# Designing a minibinder against an OmpA-like domain

A tryptophan on a helix was the most distinctive residue of this site, offering a broad aromatic face beside a strand bearing methionine and tyrosine. The target was an OmpA-like domain-containing protein from Gammaproteobacteria, and the binder had 76 residues.

Target sequence: MHHIRFKWLAASCFLFFITGCSHVPPQPPPPKQYGEFCSQARECKFLTKLHKKKVVVSFYGDAIYLNVASDQLFEGRQTALTVKSADTMEAIADFLSCYQKITIKVTGYSGAFMTDAENQAYGKQQADAVVQYLWKACVHARMIYATSHSLPAGTKDYLVIETNKLP

Starting binder: QDGEYARIYFYRNKDGKKELVMYARVYENDDGTLDYTLYAPSSDGTPTIVRFQGVSFDEFLALVKLFLKSEGFELV

The two are predicted to dock like this:
């Protein structure tokens, strides 16, 4: 139900401007909200680093979603963050530290197994490793937890870090 | 102190009987503020660990309600 509202908002943002010979300032998307603890330049640096690490950042109303493929953070079907994940996790924590009064939900999406229950347990274990990292990194989350969703078998695993601003 | 400061238990009525659903451990920080760790049920049978920092008791309760709504546990 809540996802329908986000889809409508995203569709509205699709109706953009034309750049060309007649330079009217483009009608901007809704102003991007920079984190309270960071300058615009510093947050842009963190976003560039996230992009370089192939972490997809989406802004959707007050929510911020970070999407990362599980194989960037974990090896095989292991659930411990790898040494190679350190730069990516640091980039994620640095970006999230720009914000206060947020909740963080990490969802592990997995299609690695044949049953929903196995996928949910596996995805949740991966998400929990990310949650523990962010908690130890002192990200200013008022509430943080891990959950999971099962994907069709054979679908590539990924994680979504969803933040929401509290009133 | 690294130890547990208090516990909060959450119950529901099930067929006329009180049933423990989840509980939270409360920890006191050096500056007197409180952190909470909630151990909540999940659909996969393992507990969901929800961590809260820097919130008052009233804020904690409001966030627990938000968590339950977001995860579909409330009155289903």
């Amino acid at each position: 139900m809540h996802h329908i509202r986000f889809k409508w908002l995203a569709a509205s943002c699709f109706l953009f401007f034309i750049t060309g010979c007649s330079h009217v300032p483009p009608q901007p998307p809704p102003p991007k909200q920079y984190g309270e603890f960071c300058s615009q330049a510093r947050e842009c640096k963190f976003l560039t680093k996230l992009h370089k690490k192939k972490v997809v950042v989406s802004f959707y109303g007050d929510a911020i979603y970070l999407n990362v493929a599980s194989d960037q953070l974990f090896e095989g079907r292991q659930t411990a963050l790898t040494v190679k994940s350190a730069d990516t996790m640091e980039a994620i924590a640095d970006f999230l530290s720009c914000y206060q009064k947020i909740t963080i939900k990490v969802t592990g999406y997995s299609g690695a197994f044949m049953t929903d229950a196995e996928n949910q347990a596996y995805g949740k274990q991966q998400a929990d490793a990310v949650v523990q990292y962010l908690w130890k990194a002192c990200v200013h989350a008022r509430m943080i937890y891990a959950t999971s969703h099962s994907l069709p078998a054979g679908t590539k695993d990924y994680l979504v870090i969803e933040t929401n601003k509290l009133p | 102190q690294d130890g547990e400061y208090a516990r909060i238990y959450f119950y529901r009525n099930k067929d006329g009987k009180k049933e423990l659903v989840m509980y939270a451990r409360v920890y006191e920080n050096d500056d007197g503020t409180l952190d909470y760790t909630l151990y909540a049920p999940s659909s996969d049978g393992t507990p969901t660990i929800v961590r809260f920092q820097g919130v008052s008791f009233d804020e904690f309760l409001a966030l627990v309600k938000l968590f339950l709504k977001s995860e579909g546990f409330e009155l289903v």

All structures were computed, as was every verdict on whether binding rose, fell or held; nothing was measured. Each variant was built from, and compared with, the best design so far, called the parent sequence. Residues numbered above 100, such as that tryptophan, W135, belong to the target, and all others to the binder.

## Helix 1, strand 4 and the neighboring loops

S42P/S43N/G54S/L63F brought a large predicted loss, with no reliable placement on the target. In the parent, loop residues S42 and G54 hydrogen-bonded to K124 and R142, and L63 of helix 1 nestled among R142, M143 and L166. Proline removed a hydroxyl and phenylalanine may have crowded the helix contact, but their effects could not be separated.

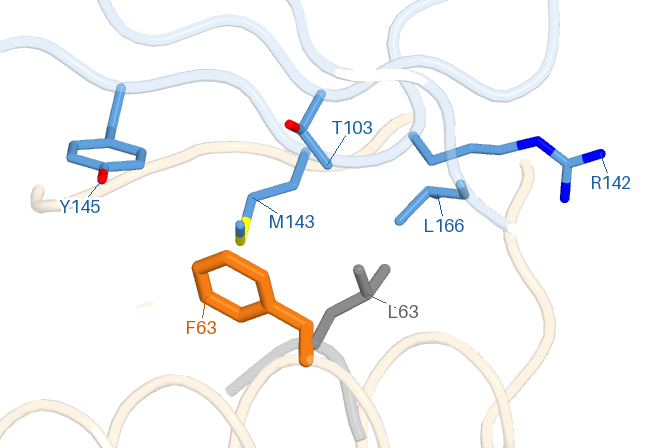
L63F laid onto the parent's pose near R142, M143 and L166, with the old side chain gray, the new one orange and target residues blue. Each close-up shows one of several predicted models, with close polar atoms joined by dashes; the text counts only contacts that most of the models share.

With D35V/V50E, the modelled interface deteriorated severely and could not be confidently placed. D35, on strand 3, had only grazed W135, whereas V50, on strand 4, had rested against M143 and Y145. Burying a charge on that nonpolar surface was the likelier problem.

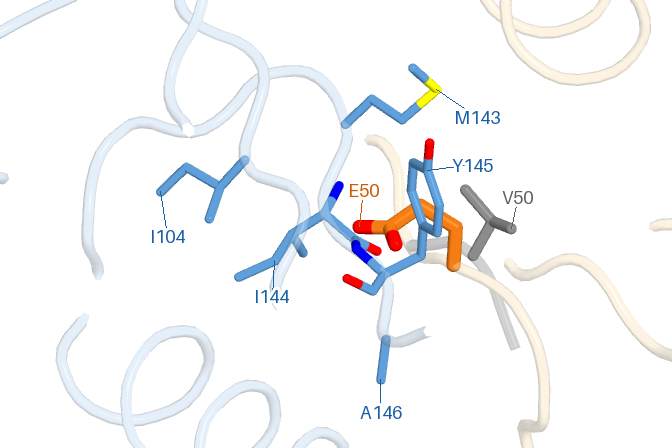
V50E laid onto the parent's pose beside M143 and Y145.

F52L/E59Q/L63M/E71P was far less likely to bind, by the model, which found no dependable arrangement. The substitutions altered both F52 and L63 against M143 and removed the charges that paired E59 with R142 and E71 with K105. Proline could also have distorted helix 1.

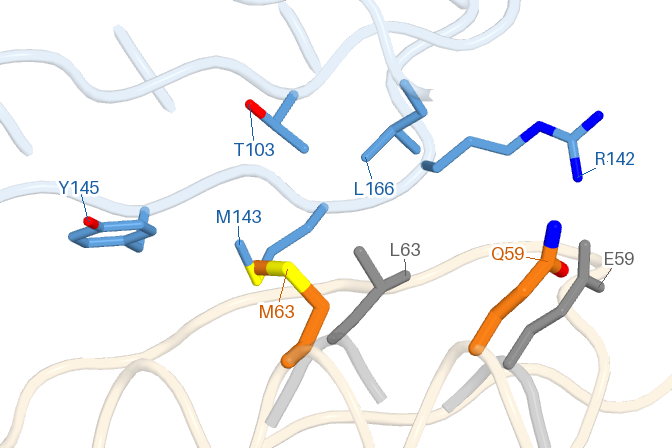
L63M and E59Q laid onto the parent's pose near R142, M143 and L166.

Predicted affinity fell sharply with D44M/E71I, and the docking became uncertain. Loop residue D44 had formed a salt bridge with K124, while E71 had paired with K105 and hydrogen-bonded to Y145 and T147. Nonpolar replacements could supply none of these bonds.

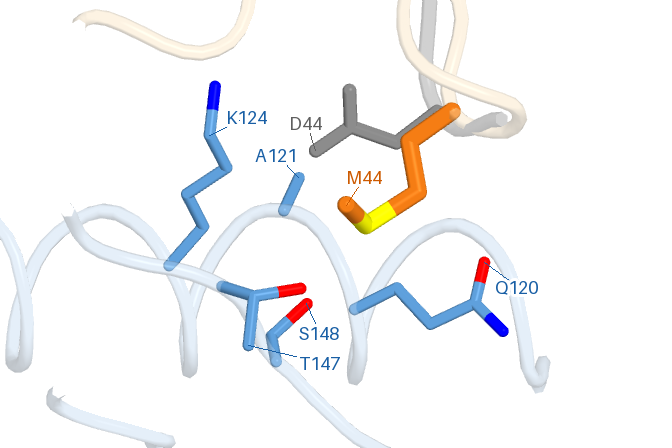
D44M with K124, T147 and S148.

S42G/S43A/F67H/E71D was predicted to be very harmful, leaving no trustworthy model of the complex. Glycine lacked the hydroxyl that had reached K124, and aspartate shortened the acid facing K105. Histidine may also have been too polar to replace F67, on helix 1, against M143 and Y145.

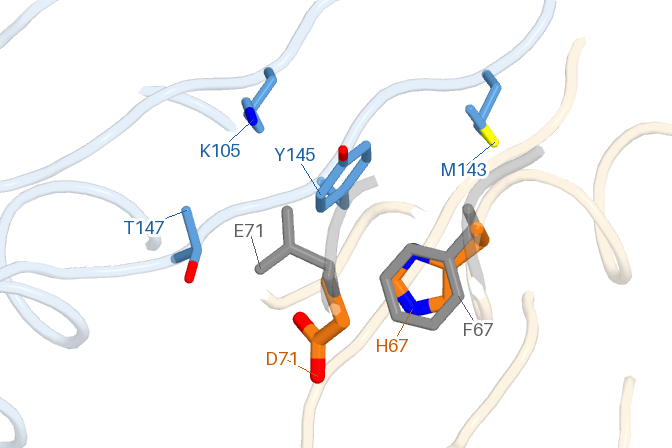
F67H and E71D near K105, M143, Y145 and T147.

R51A/L63H produced a steep predicted loss, again without a settled binding position. On strand 4, R51 had paired its backbone with I144 and lain against W135. Alanine could keep the pairing but offered the tryptophan little, and histidine put a polar ring beside M143 and L166. Either could have mattered, and the starting design remained the parent.

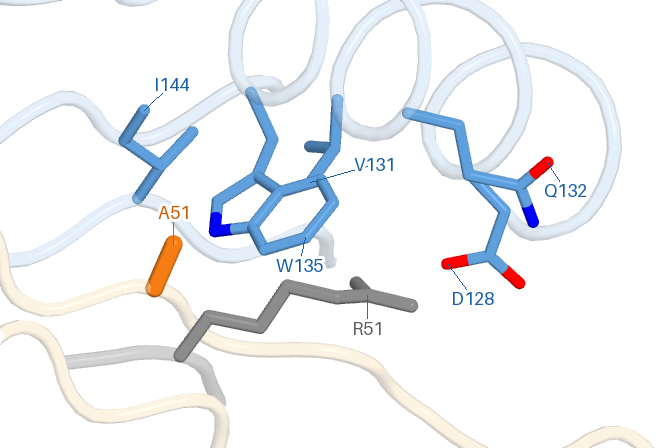
R51A near W135 and I144.

## Around R142 and W135

With G54D/V76I, the modelled interface improved. Aspartate kept the loop's backbone hydrogen bond to R142 and added a salt bridge and close side-chain contact with it. Position 76 had no lasting contact before or after, so charge pairing was the more plausible explanation. Both substitutions entered the parent sequence.

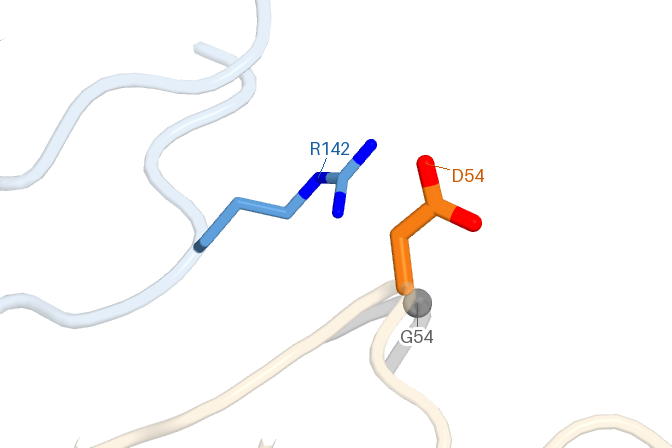
G54D beside R142.

D2R/D35I gave a predicted gain and was carried forward. Where D35 had merely brushed W135, isoleucine settled against it, as suits a nonpolar side chain beside an aromatic ring. Position 2 stayed clear of the target. The binder also shifted, however, so the new contact was not necessarily the whole cause.

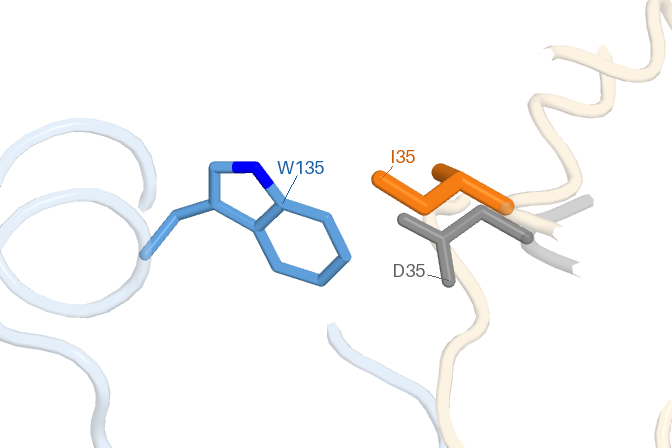
D35I beside W135.

I49M/F52L was predicted to be harmful. On strand 4, position 49 still only skimmed I144 and Y145, and leucine still met M143, but Q53 lost a hydrogen bond to the V139 backbone. The smaller residue at 52 may have supported the adjoining loop less well.

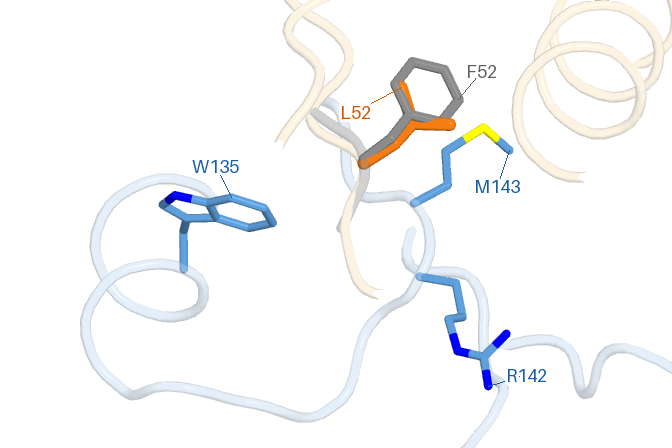
F52L near W135, R142 and M143.

Q53P/E71D made the design much less likely to bind, by the model. D71 preserved the contacts with K105 and Y145. Proline still touched W135 but gave up the hydrogen bonds from Q53 to the backbones of V139, A141 and R142. Having neither a backbone NH nor a side-chain amide, it was the probable cause.

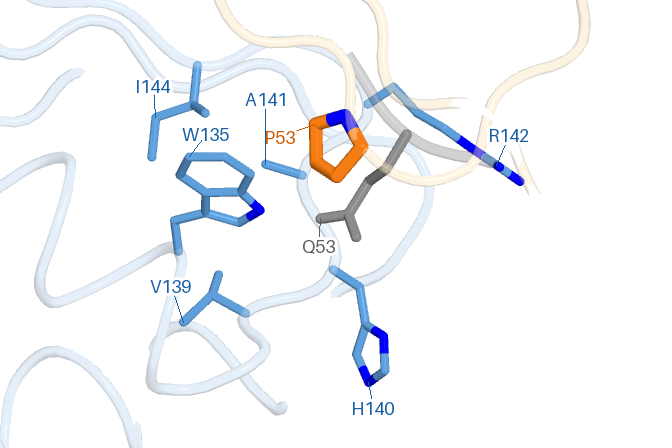
Q53P near W135, V139, A141 and R142.

## Around K124 and Y145

Predicted affinity fell with T48M/V55D. On strand 4, methionine stayed against Y145 but lacked the hydroxyl that had bonded to K124, while the aspartate in the loop lost valine's contact with R142. The binder moved, breaking the P47–K124 and Q53–V139 hydrogen bonds. A regained D54–R142 salt bridge and an L66–M143 contact apparently did not compensate.

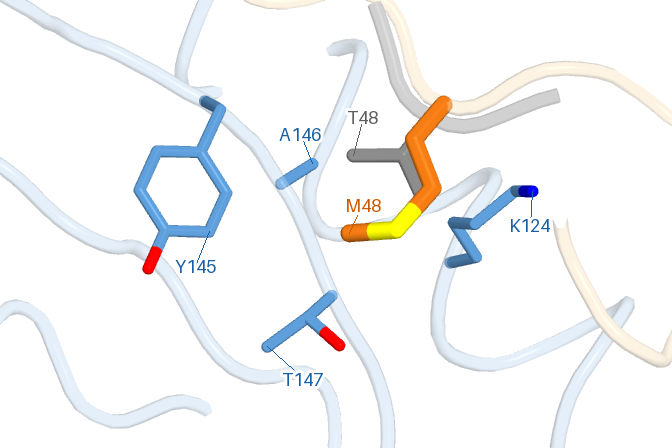
T48M near K124, Y145 and T147.

K18E/T46L/P47L/F67Y was predicted to be helpful and became the parent. Positions 46 and 47 surrendered their hydrogen bonds to K124, but L46 now lay along Q120 and K124, and T48 also leaned on the lysine. D44 gained hydrogen bonds to T147 and the S148 backbone. Y67 kept the contacts with M143 and Y145, and E18 made no stable contact. Better seating of the loop, using the lysine's nonpolar stem, was a reasonable inference, though no substitution was tested alone.

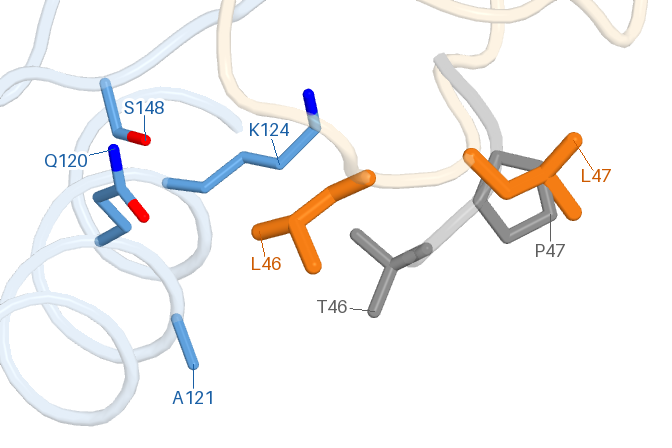
T46L and P47L near Q120, K124 and S148, with the old binder laid onto the new pose.

## Position 52 and M143

Y27F/F52I was predicted to be harmless, but offered no advantage and was not kept. Position 27, on strand 2, stayed off the target, and isoleucine still met M143. As the binder shifted, the Q53–V139 hydrogen bond and E59–R142 salt bridge disappeared, perhaps offset by new D44–S148, D54–R142 and L66–M143 contacts.

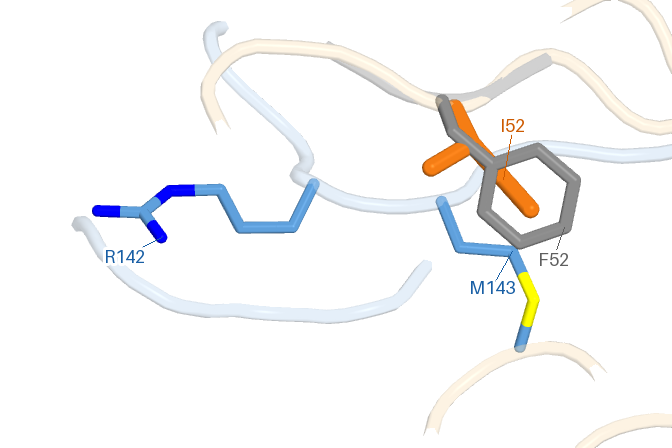
F52I near R142 and M143, with the old binder laid onto the new pose.

The modelled interface deteriorated with I35D/F52I. The binder shifted and lost the same Q53 and E59 bonds, and aspartate at 35 also let go of W135. Since F52I had been tolerated alongside Y27F, this supported the value of a nonpolar residue against the tryptophan.

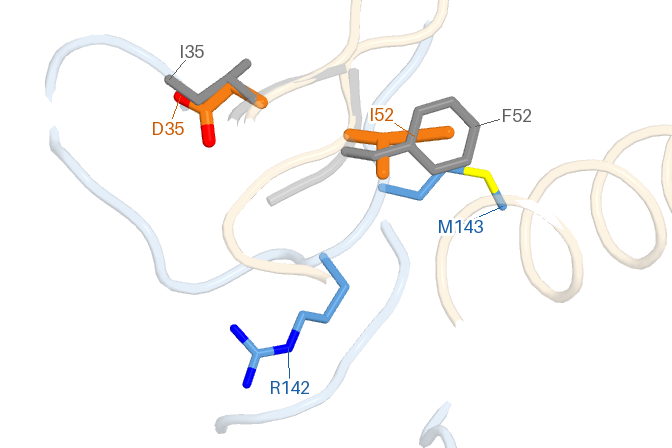
F52I and I35D, with target residues R142 and M143 and the old binder laid onto the new pose.

L34K/F52S caused a large predicted loss. Serine left M143 and only grazed R142, and the displaced binder lost its Q53–A141 and E59–R142 bonds. A small polar residue probably could not fill the ring's place. Position 34, on strand 3, made no steady target contact, but lysine there might have disturbed the binder's fold.

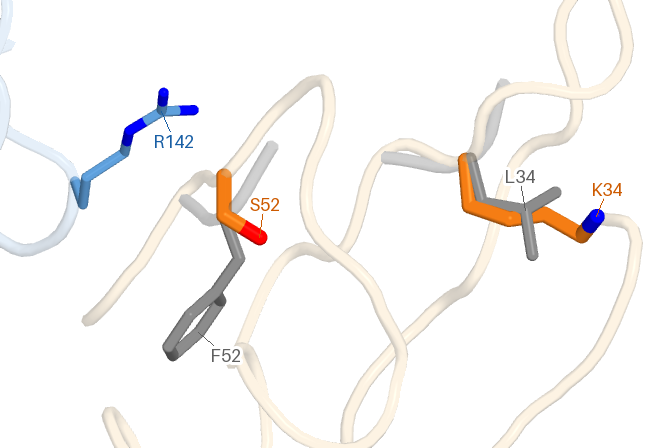
F52S and L34K, with target residue R142 and the old binder laid onto the new pose.

With N13E/F52I, predicted affinity fell. I52 stayed against M143 and D54 gained contact with R142, but the binder again moved and shed the Q53–V139 and E59–R142 bonds. Position 13, on strand 1, remained off the target, so the contacts did not clearly explain the difference from Y27F/F52I.

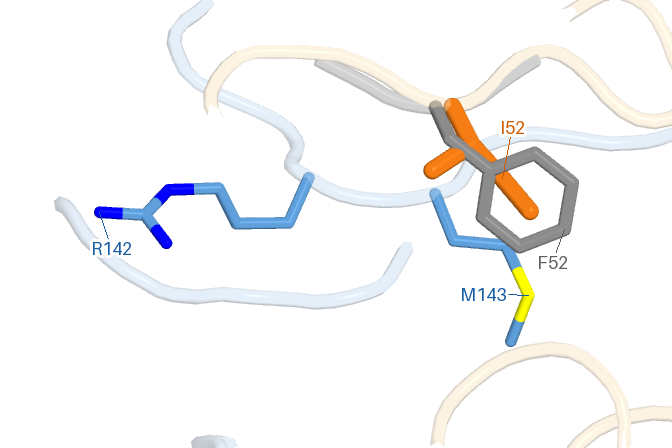
F52I beside R142 and M143, with the old binder laid onto the new pose.

## The whole interface

The best design carried D2R/K18E/D35I/T46L/P47L/G54D/F67Y/V76I. Its interface was modelled with confidence, and it was predicted to bind far better than the starting design.

Final binder: QRGEYARIYFYRNKDGKEELVMYARVYENDDGTLIYTLYAPSSDGLLTIVRFQDVSFDEFLALVKLYLKSEGFELI

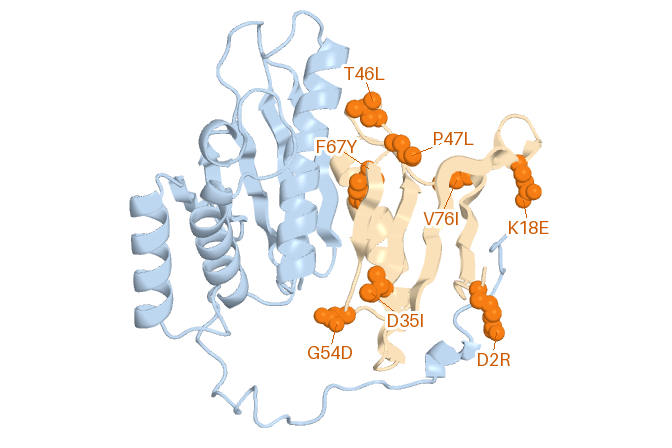
The final complex, with the target pale blue, the binder pale orange and side chains that differ from the start as orange spheres.

The predictions favored a binder strand paired with the target's backbone, through R51 to I144 and Q53 to R142, beside a nonpolar center. V50, F52, L63 and an aromatic residue at 67 covered the M143 and Y145 patch. Isoleucine at 35 joined the long side chains of R51 and Q53 against W135.

Around that center, the predictions favored acids facing the target's basic residues: D44 at K124, E59 at R142 and E71 at K105. D54 also suited R142, although only its backbone bond persisted in the final model. K124 accepted hydroxyls at 42 and 48 and a leucine at 46, while V55 rested against R142.

Because substitutions came in groups, the warnings were inferences. The predictions argued against charged or small polar residues on the nonpolar center, aspartate at 35 or 55, proline at 53 and removal of the acids at the rim. Position 52 was best left as phenylalanine, since no variant that replaced it improved the modelled interface.